A nanobody against a bacterial RloB domain protein

The target was a bacterial RloB domain-containing protein, or possibly one domain of it.

Target sequence: MLTTILLVGEGKTEFVFLSHLKSLYIQRNCGIKLTIRNARGKGPEHIVDFAVRQRYNAAYDRVAVLLDTDLAWPDATKKKARKNKLTLLGSTPCIEGFLLDILAQYVPPETPACKQRCTDIIAGSLLEQESFQTQFTQELLEARRSDIAILDELLKYFE

The binder was a nanobody, a single antibody domain with three variable loops, CDR1 to CDR3.

Starting nanobody sequence: QVQLQESGGGLVQAGGSLRLSCAASGSISSFDSMGWYRQAPGKQREFVAISVLDSELYAGSVKGRFTISRDNAKNTVYLQMNSLEPEDTAVYYCNVYQRRREYWGQGTQVTVSA

Here is the predicted structure of the unmutated complex.
Amino acid sequence: MLTTILLVGEGKTEFVFLSHLKSLYIQRNCGIKLTIRNARGKGPEHIVDFAVRQRYNAAYDRVAVLLDTDLAWPDATKKKARKNKLTLLGSTPCIEGFLLDILAQYVPPETPACKQRCTDIIAGSLLEQESFQTQFTQELLEARRSDIAILDELLKYFE
Amino acid sequence: QVQLQESGGGLVQAGGSLRLSCAASGSISSFDSMGWYRQAPGKQREFVAISVLDSELYAGSVKGRFTISRDNAKNTVYLQMNSLEPEDTAVYYCNVYQRRREYWGQGTQVTVSA
Repeated sequence: MLTTILLVGEGKTEFVFLSHLKSLYIQRNCGIKLTIRNARGKGPEHIVDFAVRQRYNAAYDRVAVLLDTDLAWPDATKKKARKNKLTLLGSTPCIEGFLLDILAQYVPPETPACKQRCTDIIAGSLLEQESFQTQFTQELLEARRSDIAILDELLKYFE
Repeated sequence: QVQLQESGGGLVQAGGSLRLSCAASGSISSFDSMGWYRQAPGKQREFVAISVLDSELYAGSVKGRFTISRDNAKNTVYLQMNSLEPEDTAVYYCNVYQRRREYWGQGTQVTVSA
């Protein structure tokens, strides 16, 4: 039985990170067909609308959307996601904060500070998948998921 | 309730080596990460190296010269500093992280003379 999954990221960093997870966890003949899309959007409403349109264009068994939490998610947007069976996954305050949390580092409450700290600690560009290969290993992700609820939820899409 | 005891700082000539140690006590289990930061006079504290699980990350300025290691049985992190340069002169701070709580040592002075 083949399970078809769509994961939607807000931008390039999310897309690259999700692509890295796909390369770690998804193997040929694993029973999962996983598609990753970059919404290239600003704000949660745009990203959810993008995911809804993707769901209309193709049948998916499961759809999840990775969103920053530094902007409040409007009630109408959350309702639209529920109506269209989209799971919203929140990275706090942003994807960079989520990456810092995985590395067991302090997560500043402000998005610009998270971005700067990632630049200081993580080698290479977060727009290049090579930067994730040695620094975000499967062993690290599996060890950290017990402490990070959103990581655990996200990784279940790759199982 | 975590106490950090740093040692190994001192004065060394350029090209020399030092090994820093930081023992953590008061904890009941292992730490999620252990590492080192440094602060030169008049500058902001900057990242040097961390050990998280089996991964080691280094600041670009120290990669290839410094090696972080850890002994989980002793809750101790080490920083082997080779090919020291005057620009490495700073107070070096031990940093440990457990369950999203961050703990800092008091710092140990490293001075590299020309």

The site combined helical surface with a loop holding the target's Ala104, Gln105 and Tyr106. It offered hydrophobic side chains (Leu103, Ile121, Leu140) alongside charged ones (Asp101, Arg117, Glu139, Arg144, Asp147). Residues are numbered sequentially along each chain, not by an antibody scheme.

All structures and binding effects here were computed, not measured. Each mutant was made from the best design so far, the parent, and compared with it. Changes were always in the nanobody.

1. Changing aspartate 54 to serine in CDR2 and tyrosine 97 to asparagine in CDR3 made predicted binding stronger. Asp54 had made no steady contact, whereas serine grazed the target's Thr137 and Glu139. Tyr97 had packed against the target's Ala104 and Gln105 and hydrogen-bonded to the Gln105 backbone; asparagine kept only the Gln105 packing. The nanobody's Asp32 and Tyr37 also lost polar contacts. Removing a negative charge near Glu139 may have helped, but neither change was tested alone. This mutant became the parent.

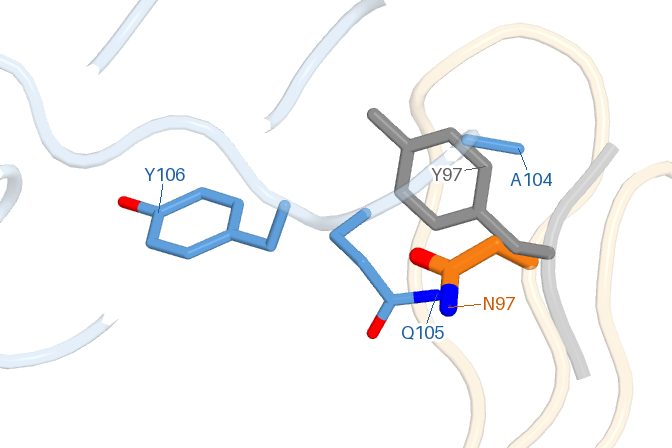
Tyrosine 97 to asparagine beside Ala104, Gln105 and Tyr106, with the old side chain gray, the new one orange and target residues blue. Each close-up shows one of several predicted models, with close polar atoms joined by dashes; the discussion ignores those that don't recur across predictions.

2. With serine 33 to valine in CDR1, predicted binding was far weaker. Ser33 had packed against the target's Ala104 and hydrogen-bonded to its backbone and to Gln105. The mutant could not be placed reliably on the target, probably because valine has no hydroxyl to make those bonds.

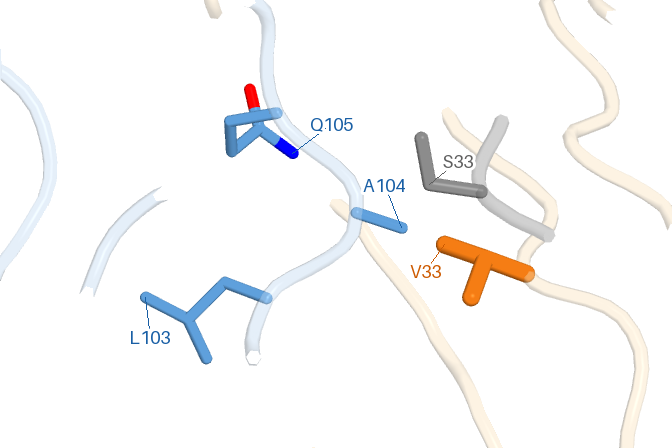
Serine 33 to valine, with the target's Leu103, Ala104 and Gln105.

3. Leucine 53 to valine in CDR2 strengthened predicted binding. Leucine had rested on the target's Leu140, Ala143 and Arg144; valine rested on Glu139, Leu140 and Ala143. The nanobody's Asp32 regained a salt bridge to Arg144, and its Tyr37 regained hydrogen bonds to Gln105 and Arg117, though some packing was lost elsewhere. The shorter side chain may have left Arg144 freer to pair with Asp32. The change was carried forward.

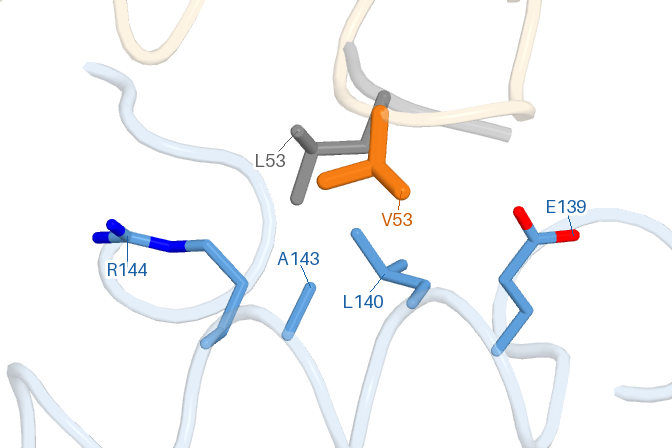
Leucine 53 to valine, with the target's Glu139, Leu140, Ala143 and Arg144.

4. Serine 33 to arginine gave much weaker predicted binding. No trustworthy complex emerged to show what replaced serine's hydrogen bonds to the target's Ala104 and Gln105. Arginine can donate hydrogen bonds, but was probably too long to make them where a small hydroxyl had fitted.

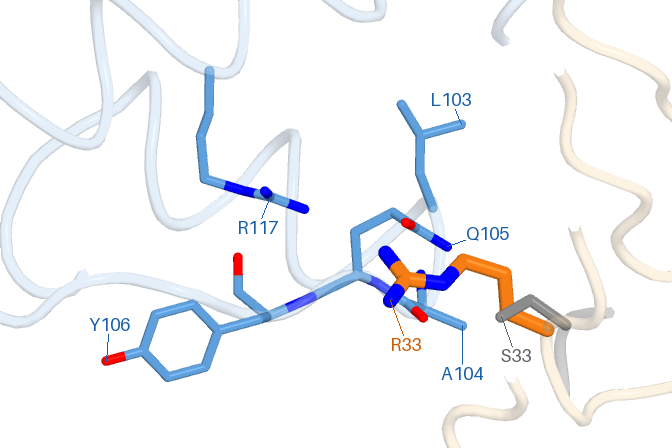
Serine 33 to arginine, overlaid on the parent's pose, with the target's Leu103 to Tyr106 and Arg117.

5. Predicted binding was far weaker after serine 33 to aspartate, isoleucine 50 to threonine and serine 55 to lysine. In the parent's CDR2, Ile50 had packed against the target's Gln105, and Ser55 had brushed Thr134, Gln135, Thr137 and Leu140. The mutant's placement was uncertain. Losing the Ser33 hydroxyl could have been enough, though the other changes may have contributed.

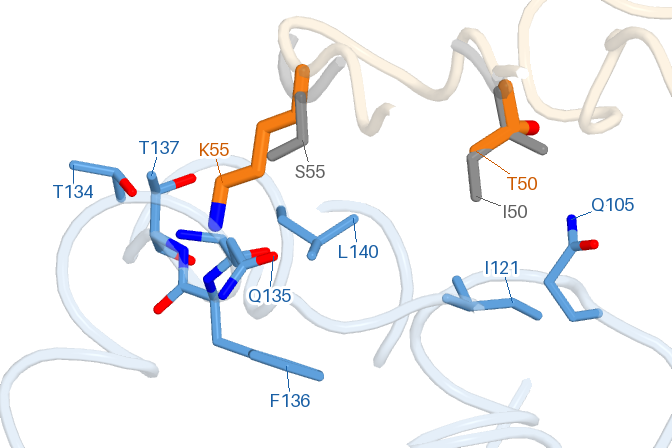
Serine 55 to lysine and isoleucine 50 to threonine, overlaid on the parent's pose, with target residues including Gln105, Ile121 and Gln135.

6. Serine 33 to tyrosine, valine 53 to isoleucine and arginine 100 to tyrosine together left predicted binding much weaker. Again there was no dependable pose. Besides altering Ser33 and the Val53 packing, the mutant removed a CDR3 arginine that had formed a salt bridge with the target's Asp101 and a hydrogen bond to the Asp147 backbone. Tyrosine's hydroxyl, at the end of a bulky ring, probably could not stand in for serine's, but the effects were inseparable.

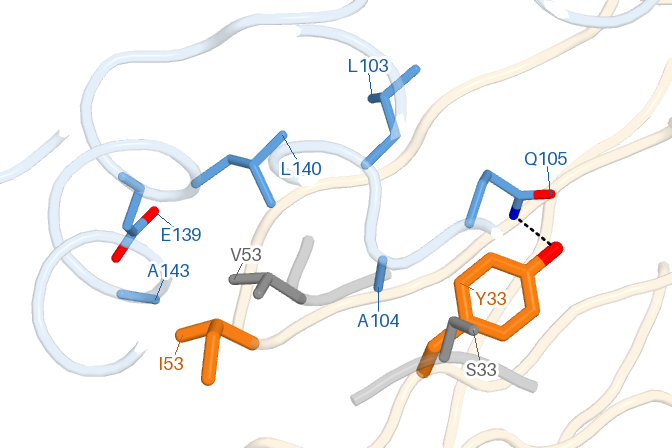
Serine 33 to tyrosine and valine 53 to isoleucine, with the target's Leu103 to Gln105, Glu139, Leu140 and Ala143.

7. Serine 30 to threonine in CDR1 left predicted binding about the same. Neither residue touched the target steadily, so the added methyl group had little to act on. The nanobody's Ser33 picked up packing against the target's Ala104 without evident benefit, and the parent stayed.

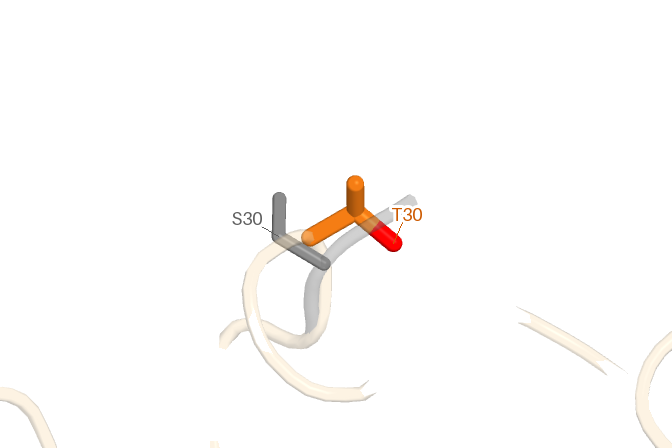
Serine 30 to threonine, with no target residue near enough to draw.

8. Changing serine 29 to glutamate, also in CDR1, made little difference to predicted binding. This position had no lasting target contact before or after, which likely explains why a new charge was tolerated. Ser33 again gained packing on the target's Ala104, and the change was not kept.

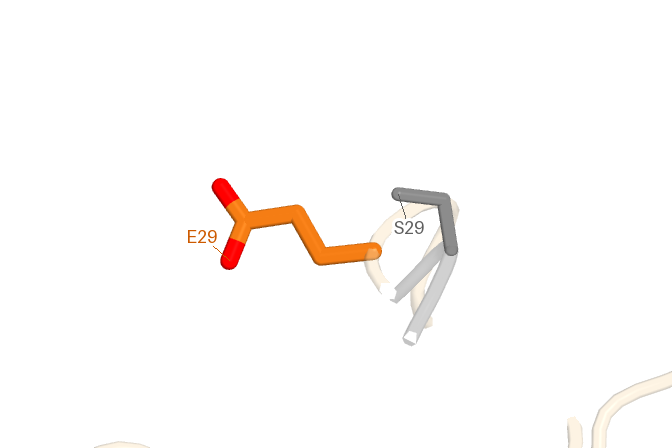
Serine 29 to glutamate, with no target residue within drawing range.

9. With serine 54 to threonine, predicted binding was essentially unchanged. In this parent, Ser54 packed against and hydrogen-bonded to the target's Glu139; threonine bonded to Thr137 instead. One hydroxyl partner apparently served as well as the other, and serine was retained.

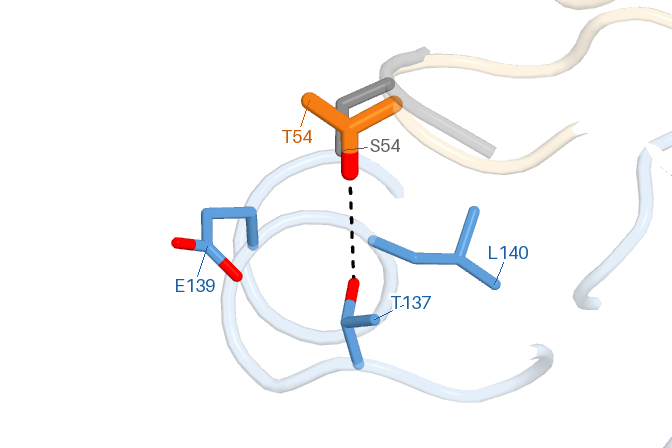
Serine 54 to threonine, with the target's Thr137, Glu139 and Leu140.

10. Isoleucine 50 to leucine, leucine 57 to arginine and asparagine 97 to glycine weakened predicted binding greatly. Position 50 still packed against the target's Gln105. In CDR2, Leu57 had covered the target's Leu103, Ile121, Ile122 and Gln135; arginine left Leu103 and Gln135, reached Ala123 and bonded to the Ile121 backbone. Asn97, which in this parent packed on Ala104 and bonded to its backbone, gave way to a glycine that only skimmed it. The nanobody shifted, trading Asp32's salt bridge with Arg144 for one between its Glu102 and the target's Arg117. Lost hydrophobic cover and a looser hold on Ala104 were both plausible causes.

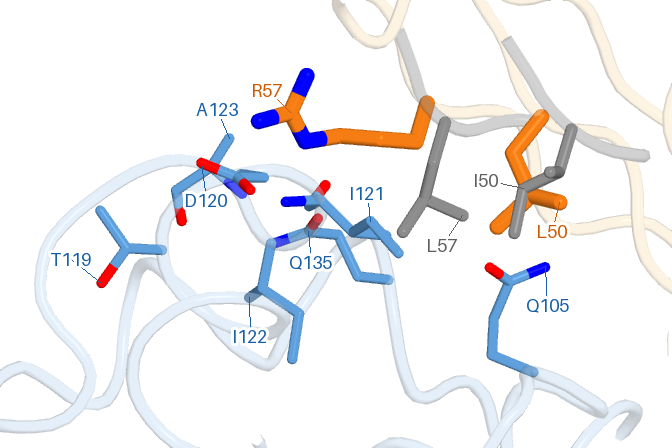
Leucine 57 to arginine and isoleucine 50 to leucine, with target residues including Gln105, Ile121, Ile122 and Gln135.

11. Predicted binding was weaker with aspartate 32 to glutamine and serine 54 to histidine. In CDR1, Asp32 had paired with the target's Arg144, despite lying near the like-charged Asp147; glutamine merely grazed Ala104. His54 lost serine's hydrogen bond and scarcely met Glu139. Each change removed a polar link, and the nanobody's Glu102, newly paired with Arg117, apparently did not compensate.

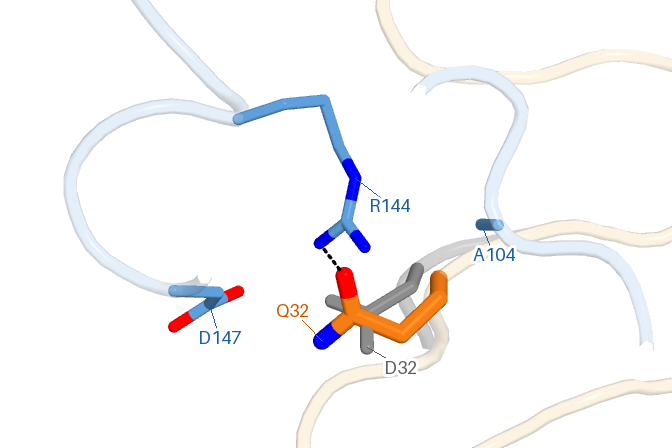
Aspartate 32 to glutamine, with the target's Ala104, Arg144 and Asp147.

12. Combining serine 30 to threonine, serine 55 to threonine and glutamine 98 to leucine produced stronger predicted binding. Thr55 packed against the target's Gln135, which serine had only brushed. Positions 30 and 98 (CDR3) made no steady contact before or after. Elsewhere, packing was gained on the target's Ala104 and Tyr106 and lost on Glu139 and Ile122. Thr30 had been neutral alone, so Thr55 was a plausible contributor, though an indirect effect of Leu98 remained possible. All three changes entered the parent.

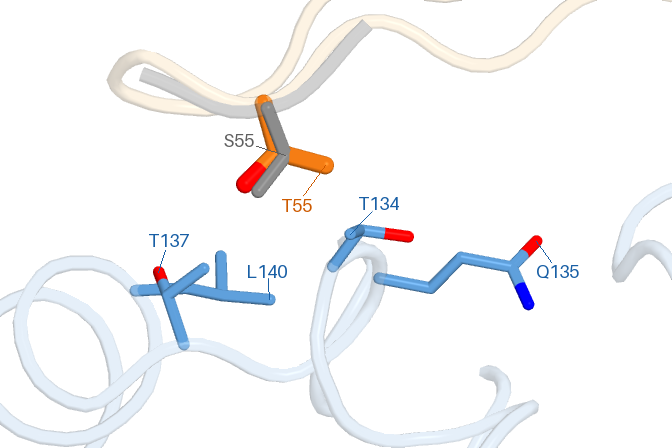
Serine 55 to threonine, with the target's Thr134, Gln135, Thr137 and Leu140.

13. Asparagine 97 to aspartate with arginine 100 to threonine made predicted binding far weaker. Asp97 still packed on the target's Ala104 but lost the backbone hydrogen bond, consistent with a carboxylate being unable to donate one. Thr100 kept neither of arginine's links to Asp101 and Asp147. Both changes also made CDR3 more negative near acidic target residues, which probably added to the cost.

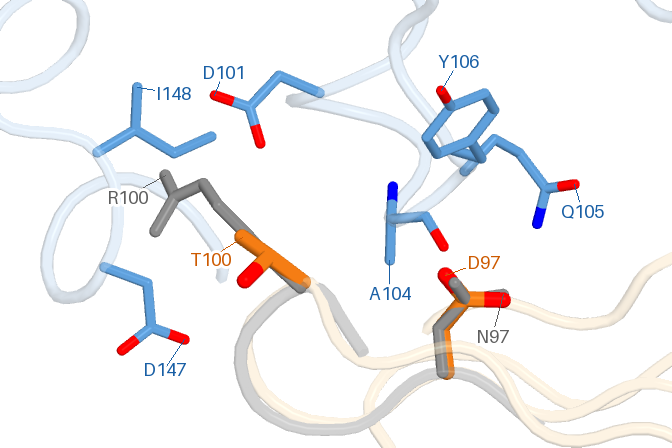
Asparagine 97 to aspartate and arginine 100 to threonine, with target residues including Asp101, Ala104 and Asp147.

14. Serine 33 to valine, now in the newer parent, gave much weaker predicted binding. This time the contacts could be read: valine packed on the target's Ala104 but made neither of serine's hydrogen bonds. The nanobody's Asp32, Tyr37 and Thr55 also lost their links to Arg144, Arg117 and Gln135, respectively. Ser33 thus seemed to help seat the wider interface.

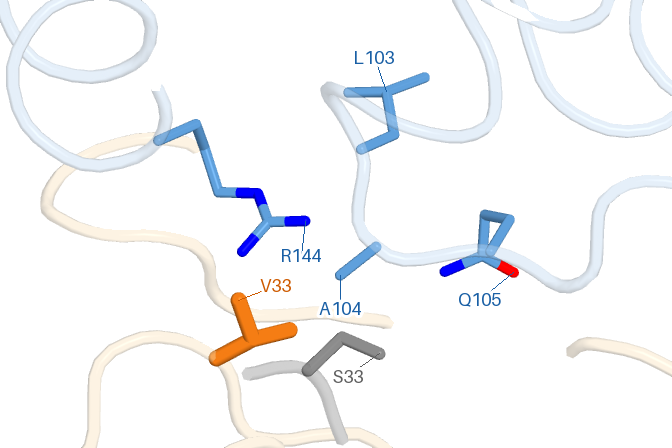
Serine 33 to valine, with the target's Leu103, Ala104, Gln105 and Arg144.

15. Isoleucine 50 to leucine, leucine 57 to threonine and asparagine 97 to methionine weakened predicted binding. Position 50 kept its packing on the target's Gln105. Thr57 gained a hydrogen bond to Gln135 but left Leu103. Met97 spread across Ala104, Gln105 and Tyr106 but gave up the backbone hydrogen bond, and the nanobody's Asp32 lost Arg144. The new contacts apparently did not repay these losses, though no single change could be blamed.

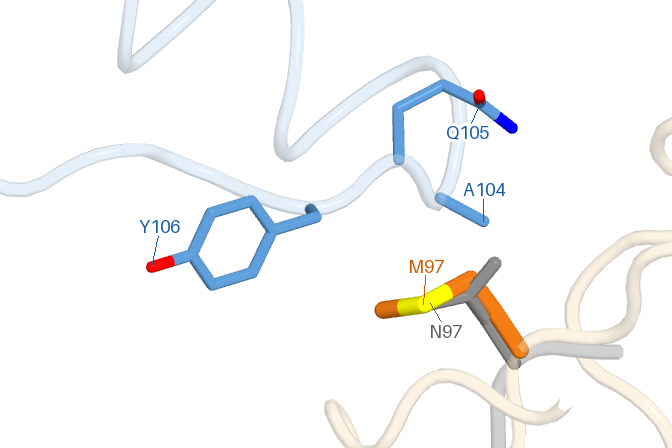
Asparagine 97 to methionine, with the target's Ala104, Gln105 and Tyr106.

The best design was mutant 12, carrying Thr30, Val53, Ser54, Thr55, Asn97 and Leu98. Its predicted binding was far stronger than the starting nanobody's, and its interface was modelled with confidence.

Final nanobody sequence: QVQLQESGGGLVQAGGSLRLSCAASGSISTFDSMGWYRQAPGKQREFVAISVVSTELYAGSVKGRFTISRDNAKNTVYLQMNSLEPEDTAVYYCNVNLRRREYWGQGTQVTVSA

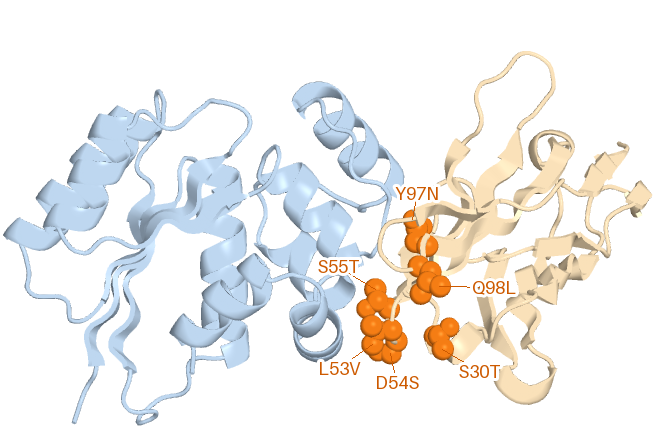
The final complex, with the target pale blue, the nanobody pale orange and side chains that differ from the start as orange spheres.

For this target, the predictions favor small polar side chains that hydrogen-bond to the loop at Ala104 and Gln105. The clearest case is the nanobody's Ser33, supported by Asn97. They also favor valine over leucine at 53, against the target's Leu140 and Ala143, and a small hydroxyl at 54. Mutants with combined changes suggest, less firmly, keeping the nanobody's Asp32 opposite Arg144, Arg100 opposite Asp101, Leu57 on Leu103 and Thr55 on Gln135. Its Tyr37, Phe47 and Val52 also contact the target but were never varied, while positions 29 and 30 appear tolerant.

Above all, the predictions argue against replacing Ser33. They also caution against stripping the charges at 32 and 100, putting a polar residue at 57, or giving up the backbone hydrogen bond at 97.